# Interface mutations in a minibinder against a PaaD-like protein

The binder covers a surface of the PaaD-like protein (DUF59), a target involved in Fe-S cluster assembly, that runs from an N-terminal loop and helix across a central loop to helices later in the chain. All structures and binding effects here are model predictions, and experiments might show something different.

Target sequence: MSTTDPITGWPTEDTDEAFEARQDGSENPFSDAEVDENGVATPAACREAMKAVLDPEIGLNVVDLGLVYEIVVNDNTAHMRMTLTSMGCPLTELIHQQATLVLTRLPGIDDAEVEFVFSPPWTTDMIDPDAKEELRAMGFNV

Starting minibinder, 89 residues: SAETERDGREVVRIAEEMIREFPEYKPHLERYARIVRALLRRPGARPTAYEASRLRAFLQLFEFLATKNPKYRPGYRALVRFVRRKAAQ

Folding the sequences together gives this model.
């Protein structure tokens, strides 16, 4: 049973068992992810899964905000380059942990390498168009 | 409901404890606590889009901090109940 609604992102249960299932990987909402001929999740599937990770400053997912620059998959390892607007703060630990949990739940992904980069500089033009509309509804000037 | 109000007050109390233990997250935890207090002042109101986005981010941070110190797990559960009930209004 899923402990997080995949459409809304809200937790579905308020139990310690649900909490632990999200932490230890026994819950796997990504079991149907797109895979290559070897059963290993594609970079596109990795990118889709990363929509479960929120930017804590804005509260929208890091993919729709344009923060995930590149994902490649080699040797059962997902390698991701991404940025954040608050580099060098304690939020990078949170995001790194969330990204690792998400990516290693994908089929055939045993490990995740997350690199936080500052180039190219992020701009609001990188935000998904539908996400821009949501941000405008929240009062952001984007 | 009285249950929703109790859960919201518990969340605020625990956020204040988390600020003392994790002062690096103080700006975020204070912002989130203000949103919960605002919703407590409007017991029948559904969260705005802004408030909902902040509550999703709060759930993520609270869960992370409860992983670091299990004493905050009951507070995380209270937050889960609070947001589910407010979203249903």
């Amino acid at each position: 049973m899923s402990t997080t609604d995949p459409i809304t992102g809200w937790p579905t249960e308020d139990t310690d068992e649900a909490f632990e299932a999200r932490q230890d990987g026994s819950e796997n909402p990504f079991s149907d992810a797109e895979v290559d001929e070897n059963g290993v999740a594609t970079p596109a599937a990795c990118r889709e899964a990363m929509k479960a990770v929120l930017d804590p400053e804005i509260g929208l997912n890091v993919v729709d905000l344009g923060l995930v620059y590149e994902i490649v998959v080699n040797d059962n390892t997902a390698h991701m380059r991404m940025t954040l607007t608050s580099m060098g703060c304690p939020l990078t630990e949170l995001i790194h942990q969330q990204a690792t949990l998400v990516l290693t739940r994908l089929p055939g992904i045993d490990d995740a390498e997350v690199e936080f980069v500052f180039s190219p500089p992020w701009t609001t033009d990188m935000i998904d168009p539908d996400a821009k509309e949501e941000l405008r509804a929240m009062g952001f000037n984007v | 409901s009285a249950e929703t109000e109790r859960d919201g007050r518990e969340v605020v109390r625990i956020a204040e404890e988390m600020i003392r233990e994790f002062p690096e997250y103080k700006p975020h935890l204070e912002r989130y606590a203000r949103i919960v207090r605002a919703l407590l002042r409007r017991p029948g109101a559904r969260p705005t889009a802004y408030e909902a986005s902040r509550l999703r981010a709060f759930l993520q941070l609270f869960e992370f901090l409860a992983t670091k110190n299990p004493k905050y797990r009951p507070g995380y559960r209270a937050l889960v109940r609070f947001v589910r009930r407010k979203a249903a209004q």

Each variant is made from, and compared with, the best design so far, called the template.

## The target's N-terminal and central loops

R56H/R77H is predicted to bind about as tightly as the starting design and is not kept. Binder His56 retains the arginine's packing against target Trp10, hydrogen bonds to it and reaches Gly9 and Leu54. At binder position 77, a salt bridge to target Asp16 becomes a hydrogen bond, while binder Arg73 takes over the charge pairing, which may compensate.

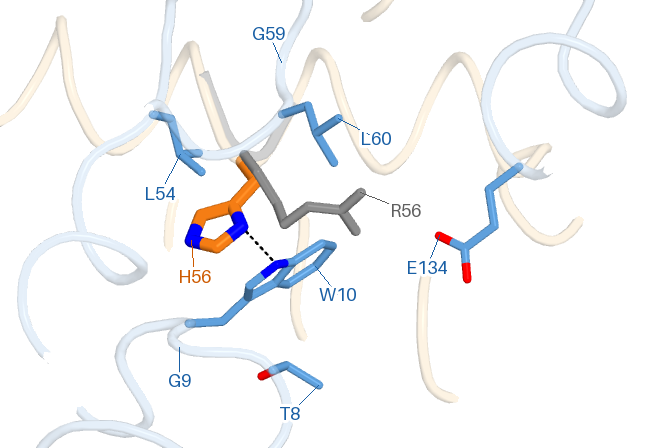
R56H near target Gly9, Trp10 and Leu54, with the old side chain gray, the new one orange and target residues blue. These views use one predicted model apiece and draw its polar contacts as dashes; only those that persist from model to model count as bonds in the text.

A57L/R73H comes out behind in the prediction. Binder Leu57 touches more of the central loop than alanine does, but binder Arg31 and Tyr32 lose their polar contacts with target Glu57 and Pro56, perhaps through crowding. Binder His73 stays against target Phe19 without the arginine's salt bridge to Glu20, so either mutation could be responsible.

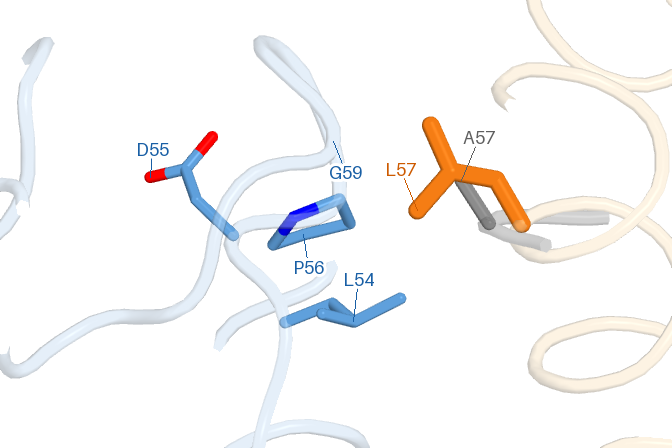
A57L beside target Leu54, Pro56 and Gly59.

R84Y is predicted to be harmless, and the template stands. Binder Arg84 hydrogen bonds to the backbone of target Thr12, whereas tyrosine only grazes Pro11 and Thr12. That bond therefore appears dispensable.

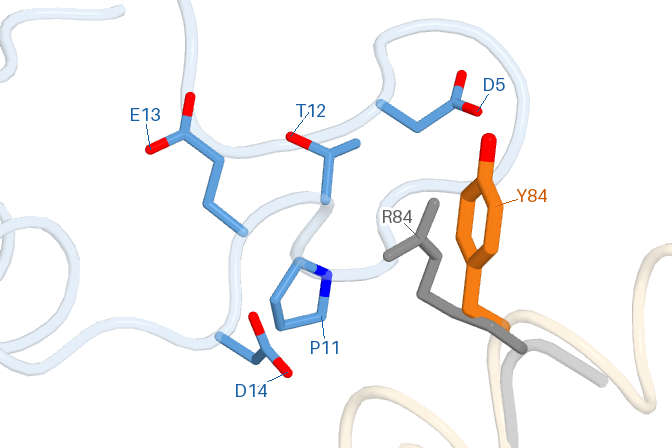
R84Y beside target Pro11 and Thr12.

H28Y/S53A is predicted to bind more tightly and becomes the template. In binder helix 2, Tyr28 preserves the histidine's contacts with target Glu57 and Leu91 and extends to Pro56, whose ring is a natural partner for an aromatic side chain. Binder Ala53 meets target Met138 more lightly than serine does. The pair does not reveal which mutation helps.

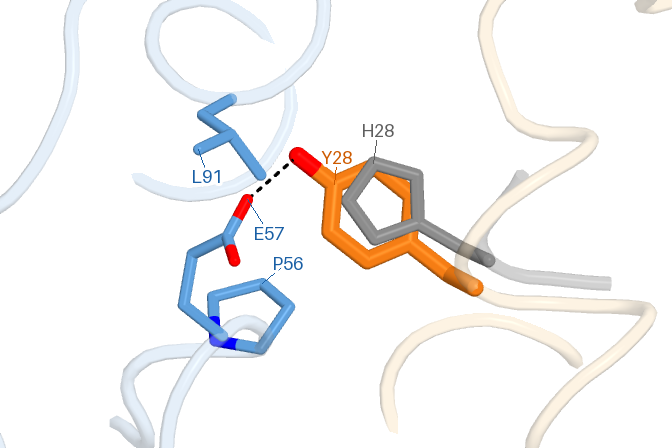
H28Y with target Pro56, Glu57 and Leu91.

## The target's helices around Phe19 and Pro90

T67V leaves predicted binding essentially unchanged and is not adopted. Threonine and the similarly shaped valine both lie against target Phe19 and Gln23, suggesting that the hydroxyl adds little at this site on binder helix 3.

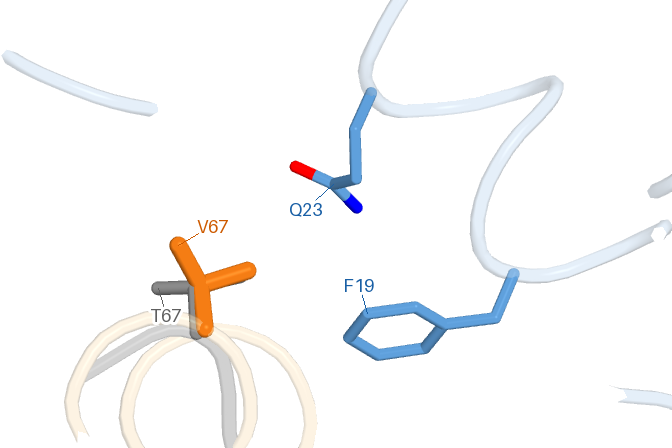
T67V next to target Phe19 and Gln23.

Y25M/F64K is predicted to be very harmful. The variant cannot be placed reliably on the target, so its contacts are unknown. In the template, binder loop residue Tyr25 rests on target Pro90 and bonds to its backbone, while binder Phe64 covers target Glu93, Leu94 and Gln97. Losing both rings, and putting a charge beside that leucine, plausibly undermines this patch.

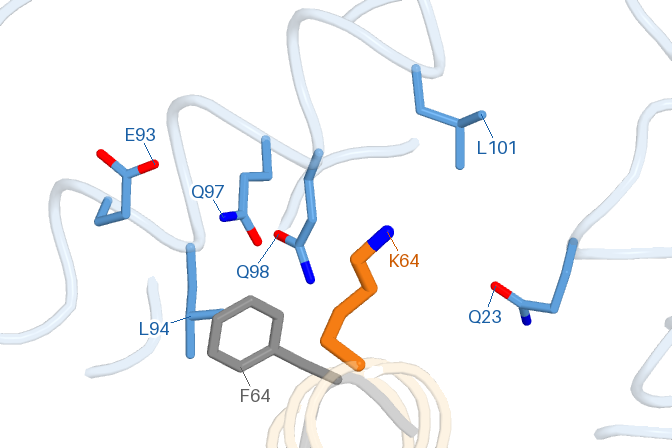
F64K with target Glu93, Leu94 and Gln97.

With Y25L/A57G, the design is predicted to bind more weakly. Binder Leu25 contacts target Pro90 and Leu91 but lacks the tyrosine's hydrogen bond. Binder Gly57, like the alanine before it, only brushes the central loop, though glycine may destabilize helix 3.

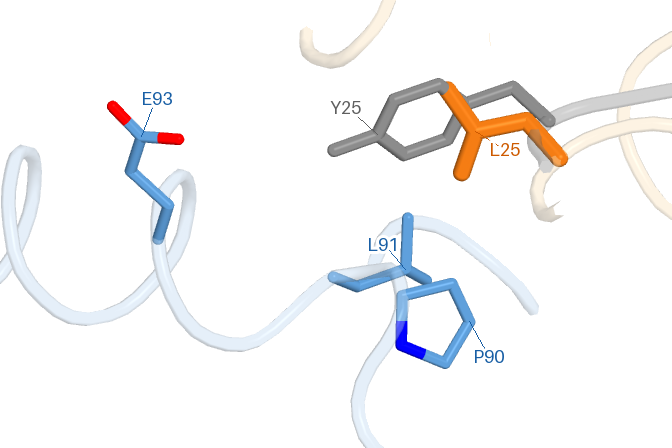
Y25L near target Pro90 and Leu91.

Y25F/R56K comes out level in the prediction and is not carried forward. Binder Phe25 still sits on target Pro90 without the hydrogen bond, which suggests that the ring matters more than the hydroxyl. Binder Lys56 maintains the arginine's contact with target Trp10 and adds a bond to the Thr8 backbone.

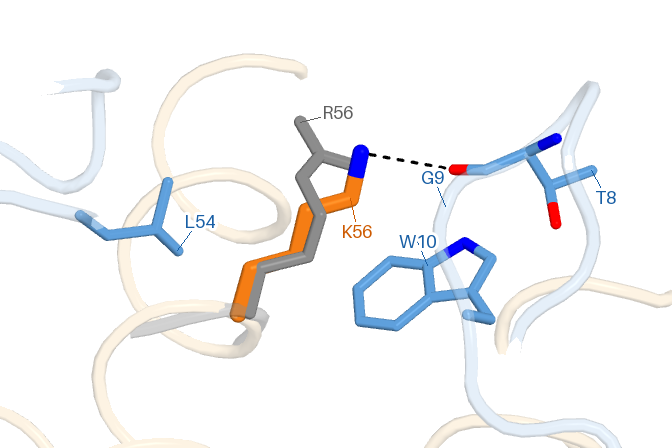
R56K near target Thr8 and Trp10.

## The target's Trp10 patch and the middle of the interface

V80T/V83G, in binder helix 4, comes out ahead in the prediction, and both mutations enter the template. Binder Thr80 contacts target Pro11 and Asp14 as valine does, while binder Gly83 largely gives up target Trp10. Elsewhere, binder Glu63 gains a hydrogen bond to target Gln98, and binder Tyr76 loses one to target Arg22. The helix may settle differently, but the contacts offer no clear explanation.

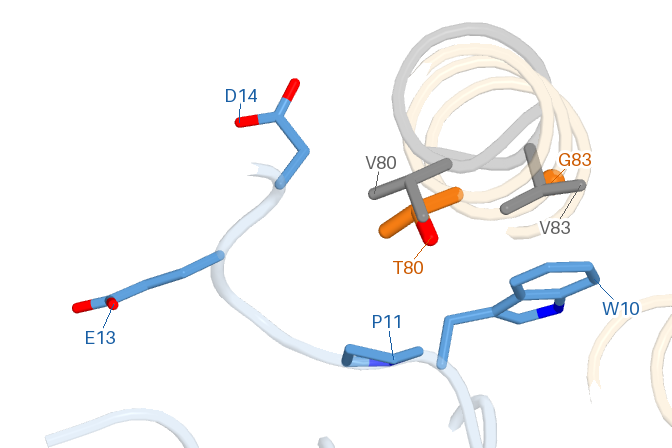
V80T and V83G with target Trp10, Pro11 and Asp14.

E24K/E63Q is predicted to bind far more weakly, and no dependable complex emerges. In the template, binder Glu24 only skims target Pro90, whereas binder Glu63 forms a salt bridge with target Arg22 and hydrogen bonds with Gln23 and Gln98. Removing the charge from this network is a likely cause, although the charge reversal at position 24 may contribute.

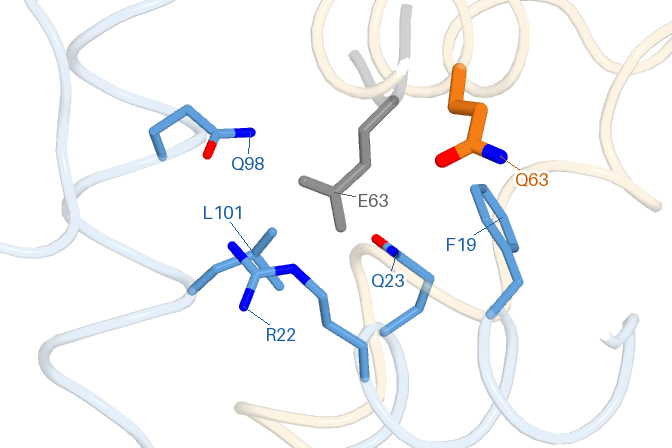
E63Q, laid onto the template's pose, with target Arg22, Gln23 and Gln98.

Q60D/G83M falls far behind in the prediction. Binder Gln60 reaches the backbone of target Leu54 with a hydrogen bond, but the shorter, charged aspartate retains only the contact with target Gln98. Binder Met83 fills the space beside target Trp10 while binder Leu59 and Leu79 lose touch with that ring, so both sites may carry a cost.

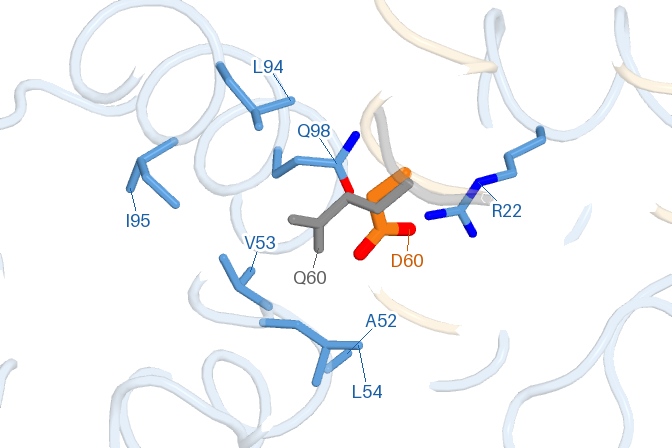
Q60D with target Leu54 and Gln98.

T80L is predicted to be harmful. Leucine meets the same target residues as threonine, Pro11 and Asp14, but binder Leu79 loses target Trp10. The larger side chain may hold helix 4 away from the loop.

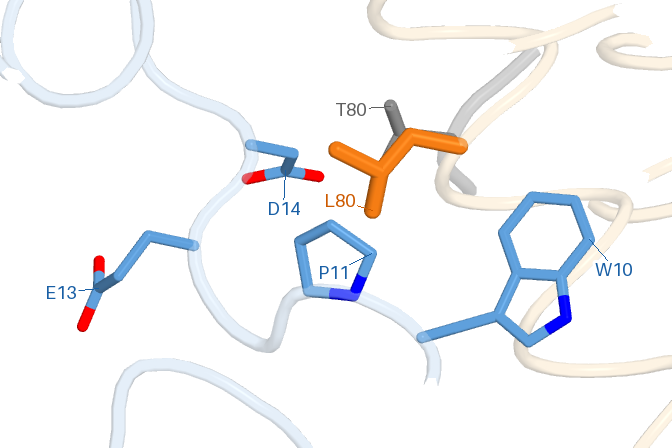
T80L with target Trp10, Pro11 and Asp14.

Y50L/Q60T is predicted to bind more weakly. Binder Leu50 lies against target Met138 and Phe140, where tyrosine has only a glancing contact with the methionine. Binder Thr60 touches target Leu94 and Gln98 but misses the Leu54 backbone. Aspartate shares that loss, pointing to the glutamine's reach, though neither variant isolates it.

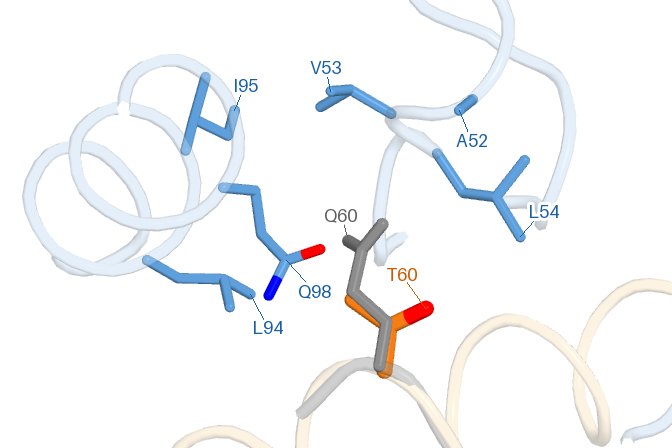
Q60T with target Leu54, Leu94 and Gln98.

The prediction puts F64H/G83F behind the template. Binder His64 keeps the phenylalanine's neighbours and adds a hydrogen bond to target Gln97, yet it is a more polar cover for Leu94. Binder Phe83 contacts target Trp10 and, as with methionine there, binder Leu79 no longer does. Either polarity or bulk could account for the result.

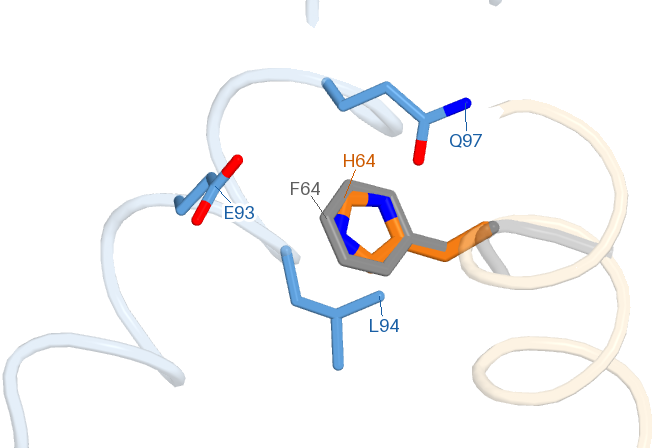
F64H against target Glu93, Leu94 and Gln97.

## Binder helix 3 and the target's central loop

F62M is predicted to be harmless and is not retained. Neither side chain makes a persistent target contact from this helix 3 position, consistent with the lack of effect.

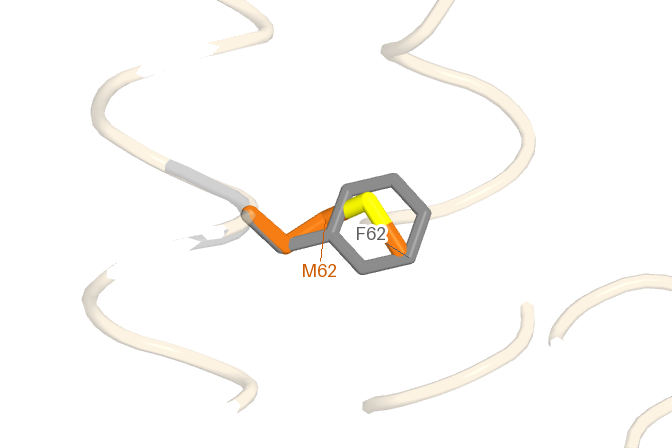
F62M, with no target residue close enough to be drawn.

R54Q is predicted to be helpful and joins the template. Binder Arg54 hydrogen bonds to the backbone of target Glu57, and glutamine bonds to that of Ile58 as well. Its amide can both donate and accept hydrogen bonds, which may suit this exposed backbone. Binder Arg31 also gains a bond to the target Pro56 backbone, and binder Tyr50 reaches target Phe140.

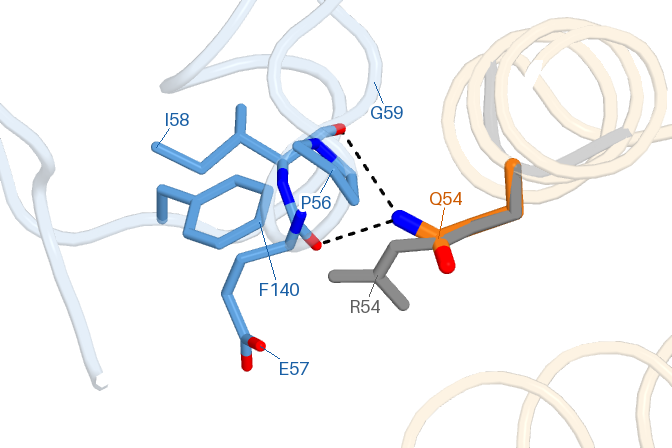
R54Q beside target Glu57, Ile58 and Phe140.

Y28H makes no appreciable difference to predicted binding, so tyrosine stays. The restored histidine contacts target Pro56, Glu57 and Leu91 as tyrosine does and adds a hydrogen bond to Glu57. Either ring serves in this background, which cautions against crediting the H28Y/S53A gain to tyrosine alone.

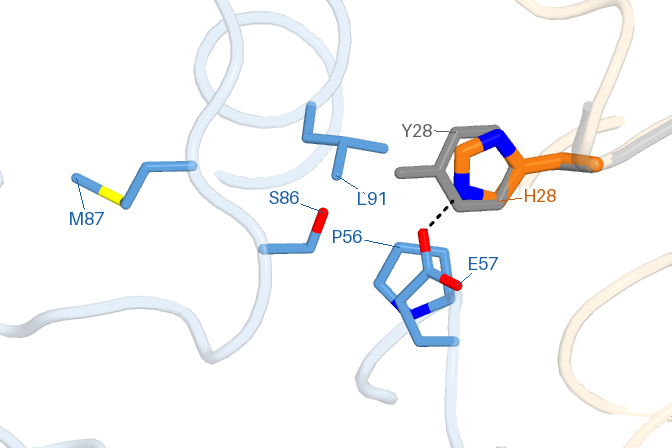
Y28H with target Pro56, Glu57 and Leu91.

## The whole interface

The best design carries H28Y/S53A/R54Q/V80T/V83G. It comes out far ahead of the start in the prediction, with a confidently modelled interface.

Final sequence: SAETERDGREVVRIAEEMIREFPEYKPYLERYARIVRALLRRPGARPTAYEAAQLRAFLQLFEFLATKNPKYRPGYRALTRFGRRKAAQ

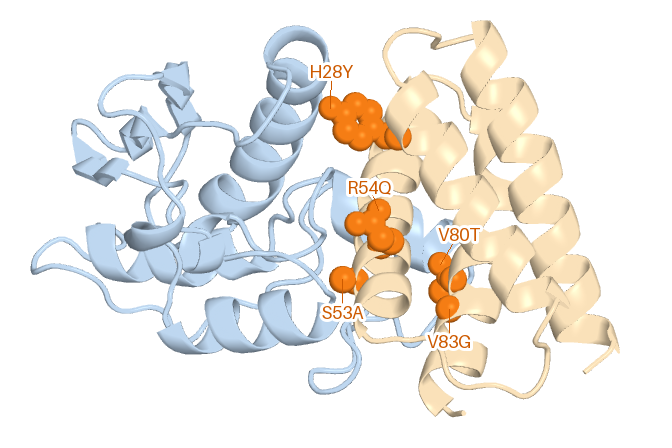
The final complex, with the target pale blue, the binder pale orange and side chains that differ from the start as orange spheres.

The predictions favor a binder that hydrogen bonds to the backbone of the target's central loop, using glutamines at binder positions 54 and 60, supported by Arg31 and Tyr32. They also favor binder Glu63 opposite target Arg22, aromatic rings at binder positions 25 and 28 against target Pro90 and Pro56, and binder Phe64 over target Leu94. Around target Trp10 and Pro11, the preferred arrangement has binder Leu59 and Leu79 in contact, a compact threonine at 80 and glycine at 83.

The changes to avoid are added bulk at binder positions 80 and 83, a shorter side chain at 60, loss of the charge at 63, a non-aromatic residue at 25 and a polar one at 64. Single mutations support the preference for Gln54 and against Leu80; the other warnings are inferred from paired mutations and are less certain.